The target is acyl-coenzyme A thioesterase 13 from Crocodylus porosus.

Target sequence: MNRIPSLQSQIRPGPWSDAHRHHTVCLDKALSSVLSIKCLSATPRKIVCEMKVEQDFITEHGTMHGGLTATLIDIVSTAALMNSEKGVLGVSVDMNITYISGAKLGEELQITAQILKQGKHMAFTSVDLTNKATKKLIAQGRHTKFMAY

Starting minibinder: SSEEALEKLKALLSEDGQEFIMTILNNMADRYAKMSEEEALKRIENLRKQAEAMIEAAASGKSGVHAGLAAYLWPILQPMVEVLKAEYREKRQ

Computed backbone of the complex, before any changes:
């Protein structure tokens, strides 16, 4: 299991050492499903997607895996940058995630990625995960990416 | 070929995932068709290089989350760039 200090979103939903192995297995399963999200709209500065929380996404604690939350933030913010006028992919420099509440089985999530600023070499994005029906905030991320080219 | 690349994408993605990816690629191709061919081809080549850099960074063990994501994304990123190039050429004609 690899360790990267500055380019790694650290997944620490509870006791770090014991939860890490469980999160790795759940993350592999969640990754196989992530590109099943549905795009609702795509403009040059904003991507809106939805995804229904399914059983495979749920931890033993009854809520959606935090690793999947981080993956959704990464994927949709990257899609926003690809969809932007500059059309960039980049390399992650920093990803900050605030886990606000758990998403439960059957909830429909809305994933909204916005480009906050896009300069010559750096792109700054935000991603909100909300319950589509209630608008309650599930998680909020900031994702900064670097362009070497 | 562009047909082989599209088939690879379809094999890796659900119907919704295919629509998501194709929405992004079509929007990119639309923009590239409005710029000079030289600039468009340079941007497509830069995307290929960025994809390679992303995979290399993940494969070197720099990120645990990115390592898993990179392994899943690598089979998608190469065909994705090829499909983009094909869509761009079709729209330029």
């Amino acid at each position: 299991m690899n360790r990267i200090p500055s380019l790694q979103s650290q997944i620490r939903p509870g006791p770090w050492s014991d939860a890490h192995r469980h999160h790795t297995v759940c993350l592999d399963k969640a990754l196989s499903s992530v590109l099943s999200i549905k795009c609702l709209s795509a403009t040059p500065r904003k991507i809106v997607c939805e995804m229904k929380v399914e059983q495979d996404f749920i931890t033993e604690h009854g809520t959606m895996h935090g690793g999947l939350t981080a993956t959704l933030i990464d994927i949709v913010s990257t899609a926003a940058l690809m969809n932007s006028e500059k059309g960039v992919l980049g390399v992650s420099v920093d990803m900050n995630i605030t886990y606000i509440s758990g998403a439960k089985l059957g909830e429909e999530l809305q994933i909204t990625a916005q480009i906050l600023k896009q300069g010559k070499h750096m792109a700054f994005t935000s991603v909100d995960l909300t319950n589509k029906a209630t608008k309650k905030l599930i998680a909020q991320g900031r994702h900064t990416k670097f362009m070497a080219y | 070929s562009s047909e082989e690349a599209l088939e690879k994408l379809k094999a890796l993605l659900s119907e919704d995932g295919q629509e998501f990816i194709m929405t992004i690629l079509n929007n990119m191709a639309d923009r590239y068709a409005k710029m000079s061919e030289e600039e468009a081809l340079k941007r497509i080549e830069n995307l290929r290089k960025q994809a390679e850099a992303m995979i290399e960074a993940a494969a070197s063990g720099k990120s645990g989350v990115h390592a898993g994501l990179a392994a899943y994304l690598w089979p998608i990123l190469q065909p994705m760039v090829e499909v983009l190039k094909a869509e761009y050429r079709e729209k330029r004609q």

All structures and binding changes here are computed predictions, not measurements.

## Design 1: F20V, R31I, Q50L

In the starting binder, F20 sits against target I37, C39, C49 and A79. Binder R31 hydrogen-bonds to the target backbone at N83, and Q50 does so at L89 and G90. With all three edited, predicted binding is greatly reduced, and the starting binder remains the current lead.

The variant cannot be placed reliably. Isoleucine and leucine side chains cannot form those hydrogen bonds, a plausible cause, though the smaller valine may share the blame.

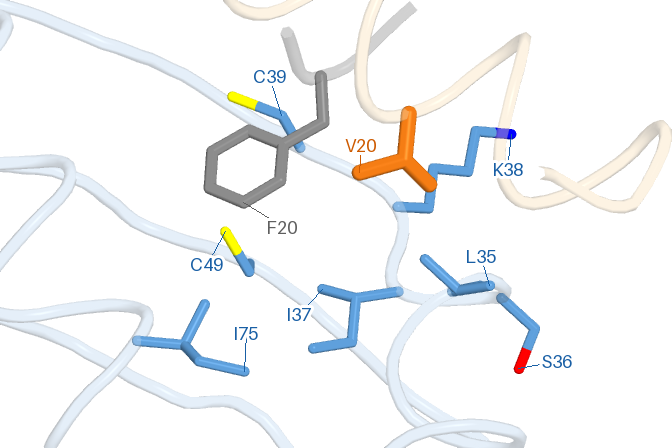
F20V near target I37, C39 and C49, with the old side chain gray, the new one orange and target residues blue. These views use one predicted model apiece and draw its polar contacts as dashes; a bond that most other predictions lack is treated as absent in the text.

## Design 2: L47R, Q50K

Both edits fall in binder helix 3, where L47 rests on target V88 and L89, and Q50 bonds to the same loop. This design ranks far lower and is dropped.

Its position on the target is uncertain. Two long, positive side chains may suit this largely nonpolar stretch poorly.

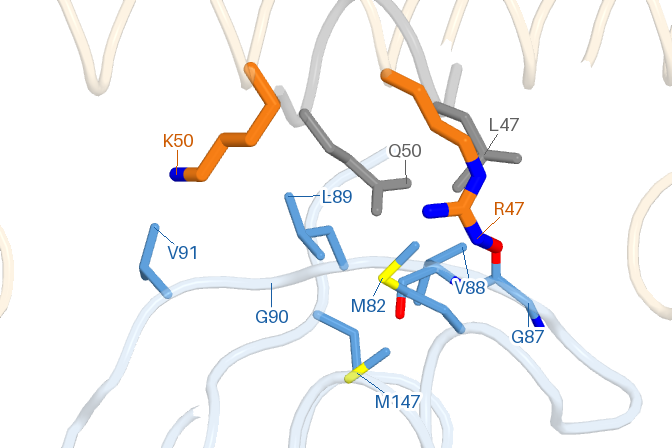
L47R and Q50K beside target V88, L89 and G90.

## Design 3: I24K, A53L, L69M

Binder I24 lies against target M82 and N83, A53 grazes target Y149, and L69 meets target D74. By the model, the edited binder is much less likely to bind, so the current lead stands.

No dependable complex emerges. Burying a lysine against target M82 could be costly, but that effect cannot be separated from the other two.

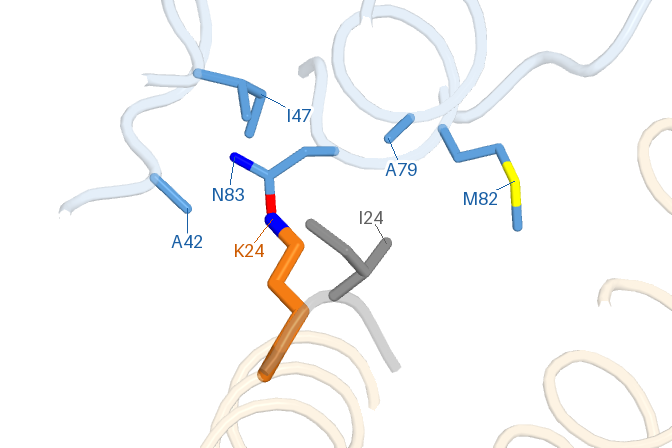
I24K laid onto the earlier pose, near target A79, M82 and N83.

## Design 4: F20L

This edit shrinks the helix 2 residue that covers target I37, C39, C49 and A79. Predicted binding is essentially unchanged, and the edit is not kept.

L20 retains only target C39, while binder I24 picks up target A79. The aromatic ring seems dispensable, perhaps because its neighbor partly compensates.

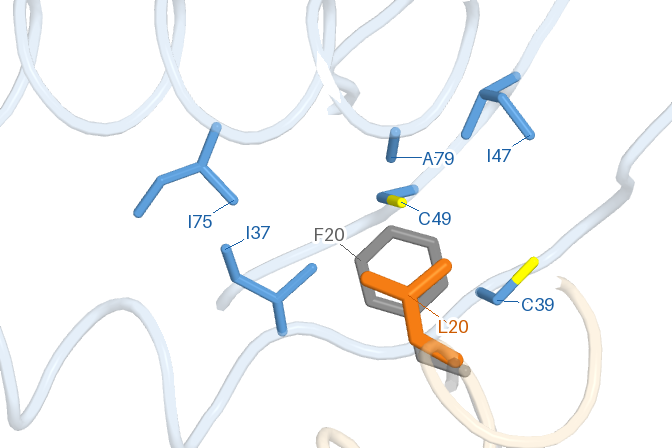
F20L among target I37, C39, C49 and A79.

## Design 5: Y72H

Y72, in binder helix 4, touches target L31 and hydrogen-bonds to the backbone of target S32. Histidine here is predicted to improve binding, and this design becomes the current lead.

H72 keeps target L31 and adds target D28. The binder shifts, and its L73 leaves target I75. A smaller polar ring may fit better beside the acidic aspartate.

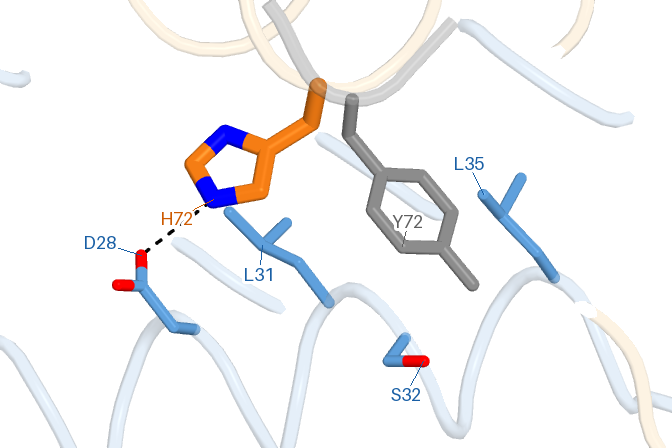
Y72H with target D28, L31, S32 and L35.

## Design 6: N27E, L69F, L77P

In the current lead, N27 hydrogen-bonds to target N83, L69 contacts target D74 and I75, and L77 brushes target L89. Together the edits are predicted to be harmful, and none is retained.

In a shifted pose, E27 lacks the hydrogen bond, F69 moves to target A70, and P77 meets target L89. Binder I24 also loses target M82. The missing bond, the bulkier ring or proline straining helix 4 could each contribute.

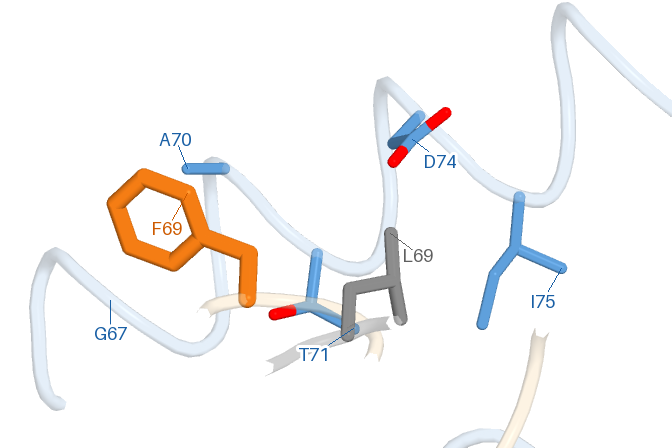
L69F near target A70, D74 and I75.

## Design 7: L13V

L13 sits in a binder loop against target L35. Shortening it is predicted to be harmless but brings no gain, so leucine stays.

V13 makes the same contact, suggesting that a smaller nonpolar side chain suffices.

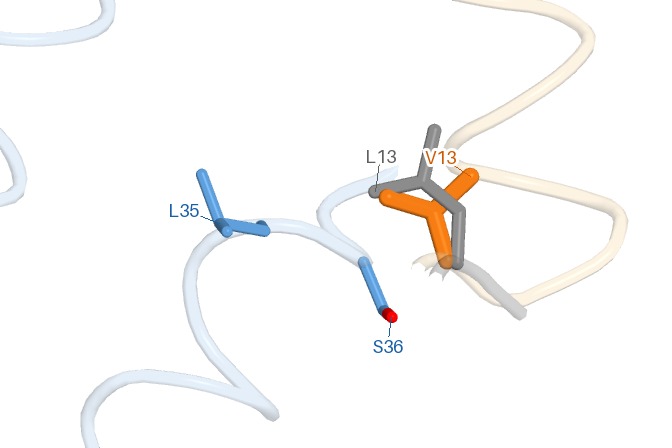
L13V beside target L35 and S36.

## Design 8: L47Y, L69E

Binder L47 leans on target L89, and L69 on target D74 and I75. Replacing both yields a design that ranks lower than the current lead and is set aside.

Y47 reaches target M82 as well as L89, but E69 has no lasting contact. The binder moves, and its H72 loses target D28. Repulsion between the glutamate and target D74 is one possible cause, and the tyrosine's bulk is another.

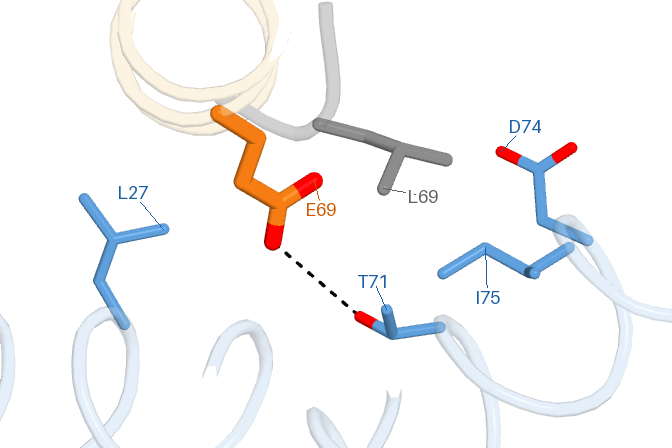
L69E near target T71, D74 and I75.

## Design 9: N27Y, S63G, V65E

Binder N27 bonds to target N83, loop residue S63 skims target S92, and V65 has no consistent partner. The combination is predicted to impair binding and is discarded.

Y27 trades the hydrogen bond for contact with target A42, and in the altered pose binder I24 loses target M82 and N83. As in design 6, removing the asparagine may loosen helix 2's hold, though neither design isolates it.

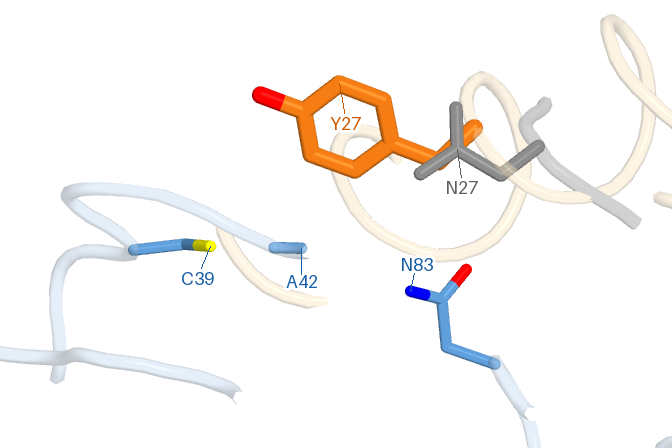
N27Y with target C39, A42 and N83.

## Design 10: L12R, E52H

Neither L12 in binder helix 1 nor E52 in helix 3 holds a stable contact with the target. Predicted binding is improved, and both edits join Y72H in the current lead.

R12 only just reaches target S36, and H52 still has no regular partner. The contacts do not explain the gain.

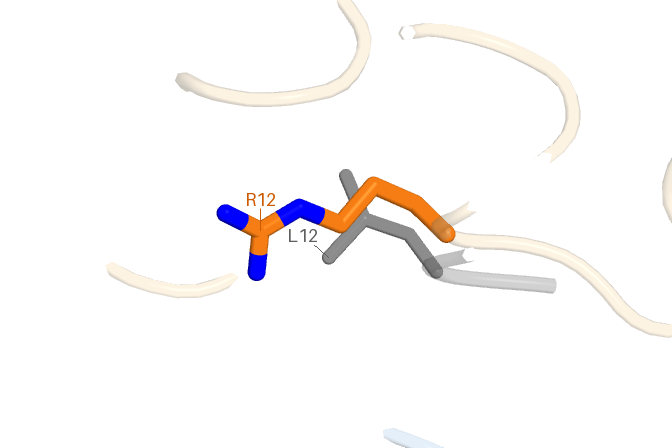
L12R, with no target residue close enough to be drawn.

## Design 11: H72Y

Binder H72 now contacts target D28, L31 and L35, and this edit restores the original tyrosine. The resulting design is less likely to bind, by the model, so histidine stays.

Y72 touches target L31 and S32 but misses D28. Hydrogen bonds from binder S14 to target S36 and from binder Q50 to target G90 also disappear. This supports the idea that histidine's size and polarity seat the binder better.

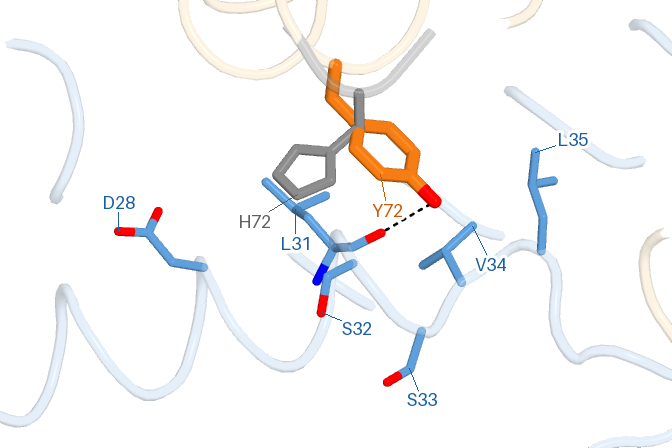
H72Y among target D28, L31, S32 and L35.

## Design 12: G64P

G64, at the start of binder helix 4, makes no persistent target contact. With proline there the design ranks about the same, and the current lead is retained.

P64 meets target S92, and binder R43 gains a bond to the backbone of target E85, with no predicted benefit. Proline is often tolerated in a helix's first turn, which may explain the absence of a penalty.

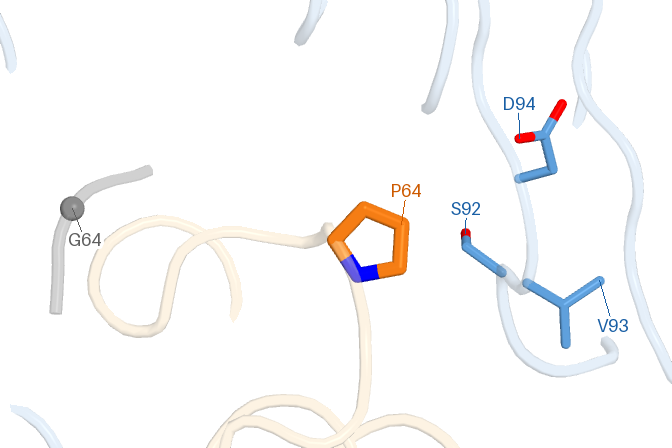
G64P near target S92, V93 and D94, with the old binder laid onto the new pose.

## Design 13: L13V, L47E, V65T

Binder L47 covers target V88 and L89. More lightly, L13 touches target L35 and S36, and V65 touches target G67 and T71. Predicted binding is reduced, and the edits are dropped.

V13 rests on target L35, while T65 loses contact. E47 keeps both partners and adds a bond to the target L89 backbone, but binder M28 loses target G87 and binder R43 loses its bond to target K86. Since L13V was neutral earlier, suspicion falls on the charge at a nonpolar site, or on V65T.

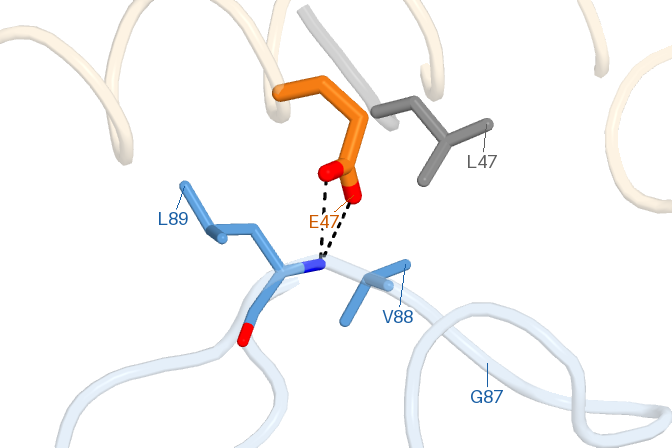
L47E beside target G87, V88 and L89.

## Design 14: F20H, K49F, Q50E

Binder F20 contacts target C39, I47, C49 and A79, K49 lies against target Y149, and Q50 bonds to the target backbone at L89 and G90. This set is predicted to be helpful, and all three edits enter the current lead.

H20 keeps only target C39, and F49 grazes target V91. E50 preserves both hydrogen bonds, plausibly by accepting them from backbone NH groups, which leucine and lysine side chains cannot do. The pose shifts, bringing binder A53 onto target V91 and binder M54 onto target T78. Closer seating of helix 3 may explain the gain, but no single edit can be credited.

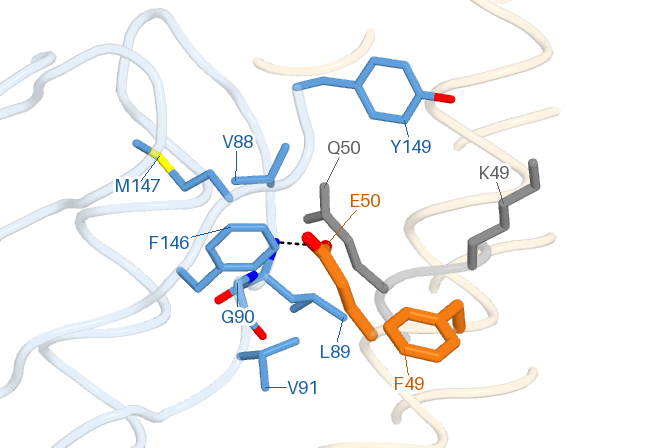
Q50E and K49F near target L89, G90, V91 and Y149.

## Design 15: M28K

M28, in binder helix 2, nestles against target M82 and G87. Lysine is predicted to impair binding severely, and methionine stays.

The model finds no trustworthy placement for this variant. The likely problem is a charge in a sheltered spot that needs nonpolar packing.

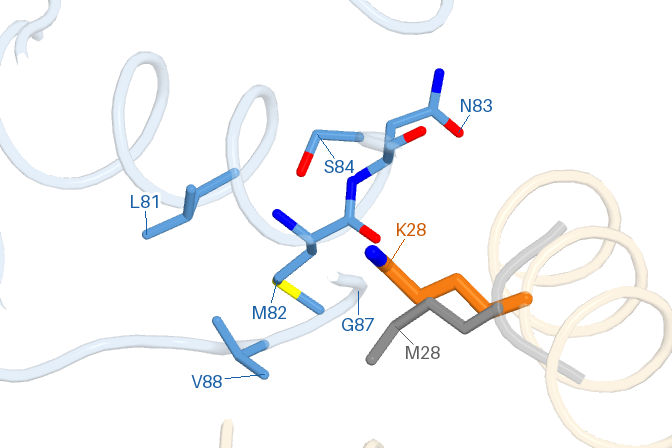
M28K laid onto the earlier pose, near target M82 and G87.

## What the predictions favor

Design 14 is the best overall and ranks far higher than the start. It carries L12R, F20H, K49F, Q50E, E52H and Y72H.

Final sequence: SSEEALEKLKARLSEDGQEHIMTILNNMADRYAKMSEEEALKRIENLRFEAHAMIEAAASGKSGVHAGLAAHLWPILQPMVEVLKAEYREKRQ

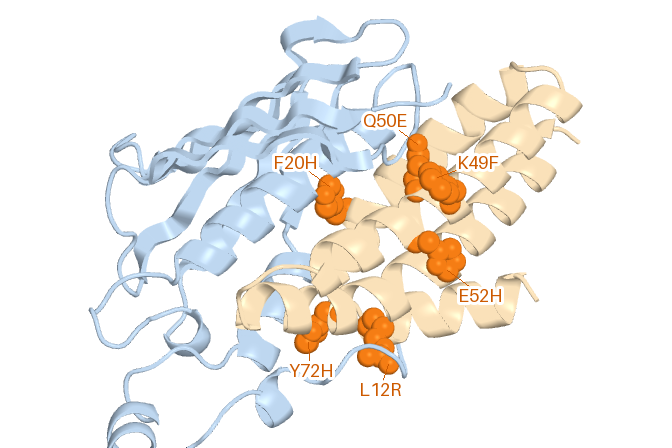
The final complex, with the target pale blue, the binder pale orange and side chains that differ from the start as orange spheres.

The predictions favor a nonpolar center, with binder I24, M28, L47, M54 and M80 covering the area around target M82, V88 and L89. The evidence is clearest for M28, which is edited alone.

Hydrogen bonds surround that center. Binder position 50 appears to need an acceptor, glutamate or glutamine, for the target backbone at L89 and G90. Binder N27 and R31 engage target N83, R43 engages target K86, and S14 engages target S36. At binder position 72, beside target D28, histidine is favored over tyrosine in both directions of the swap. There is more freedom elsewhere: binder position 20 accepts leucine or, alongside other edits, histidine, while 13 accepts valine and 64 accepts proline.

The predictions argue most directly against lysine at binder position 28. With less certainty, because the edits come in groups, they also disfavor charge at 24 or 47, leucine or lysine at 50, proline within helix 4 at 77, and replacing N27 or L69.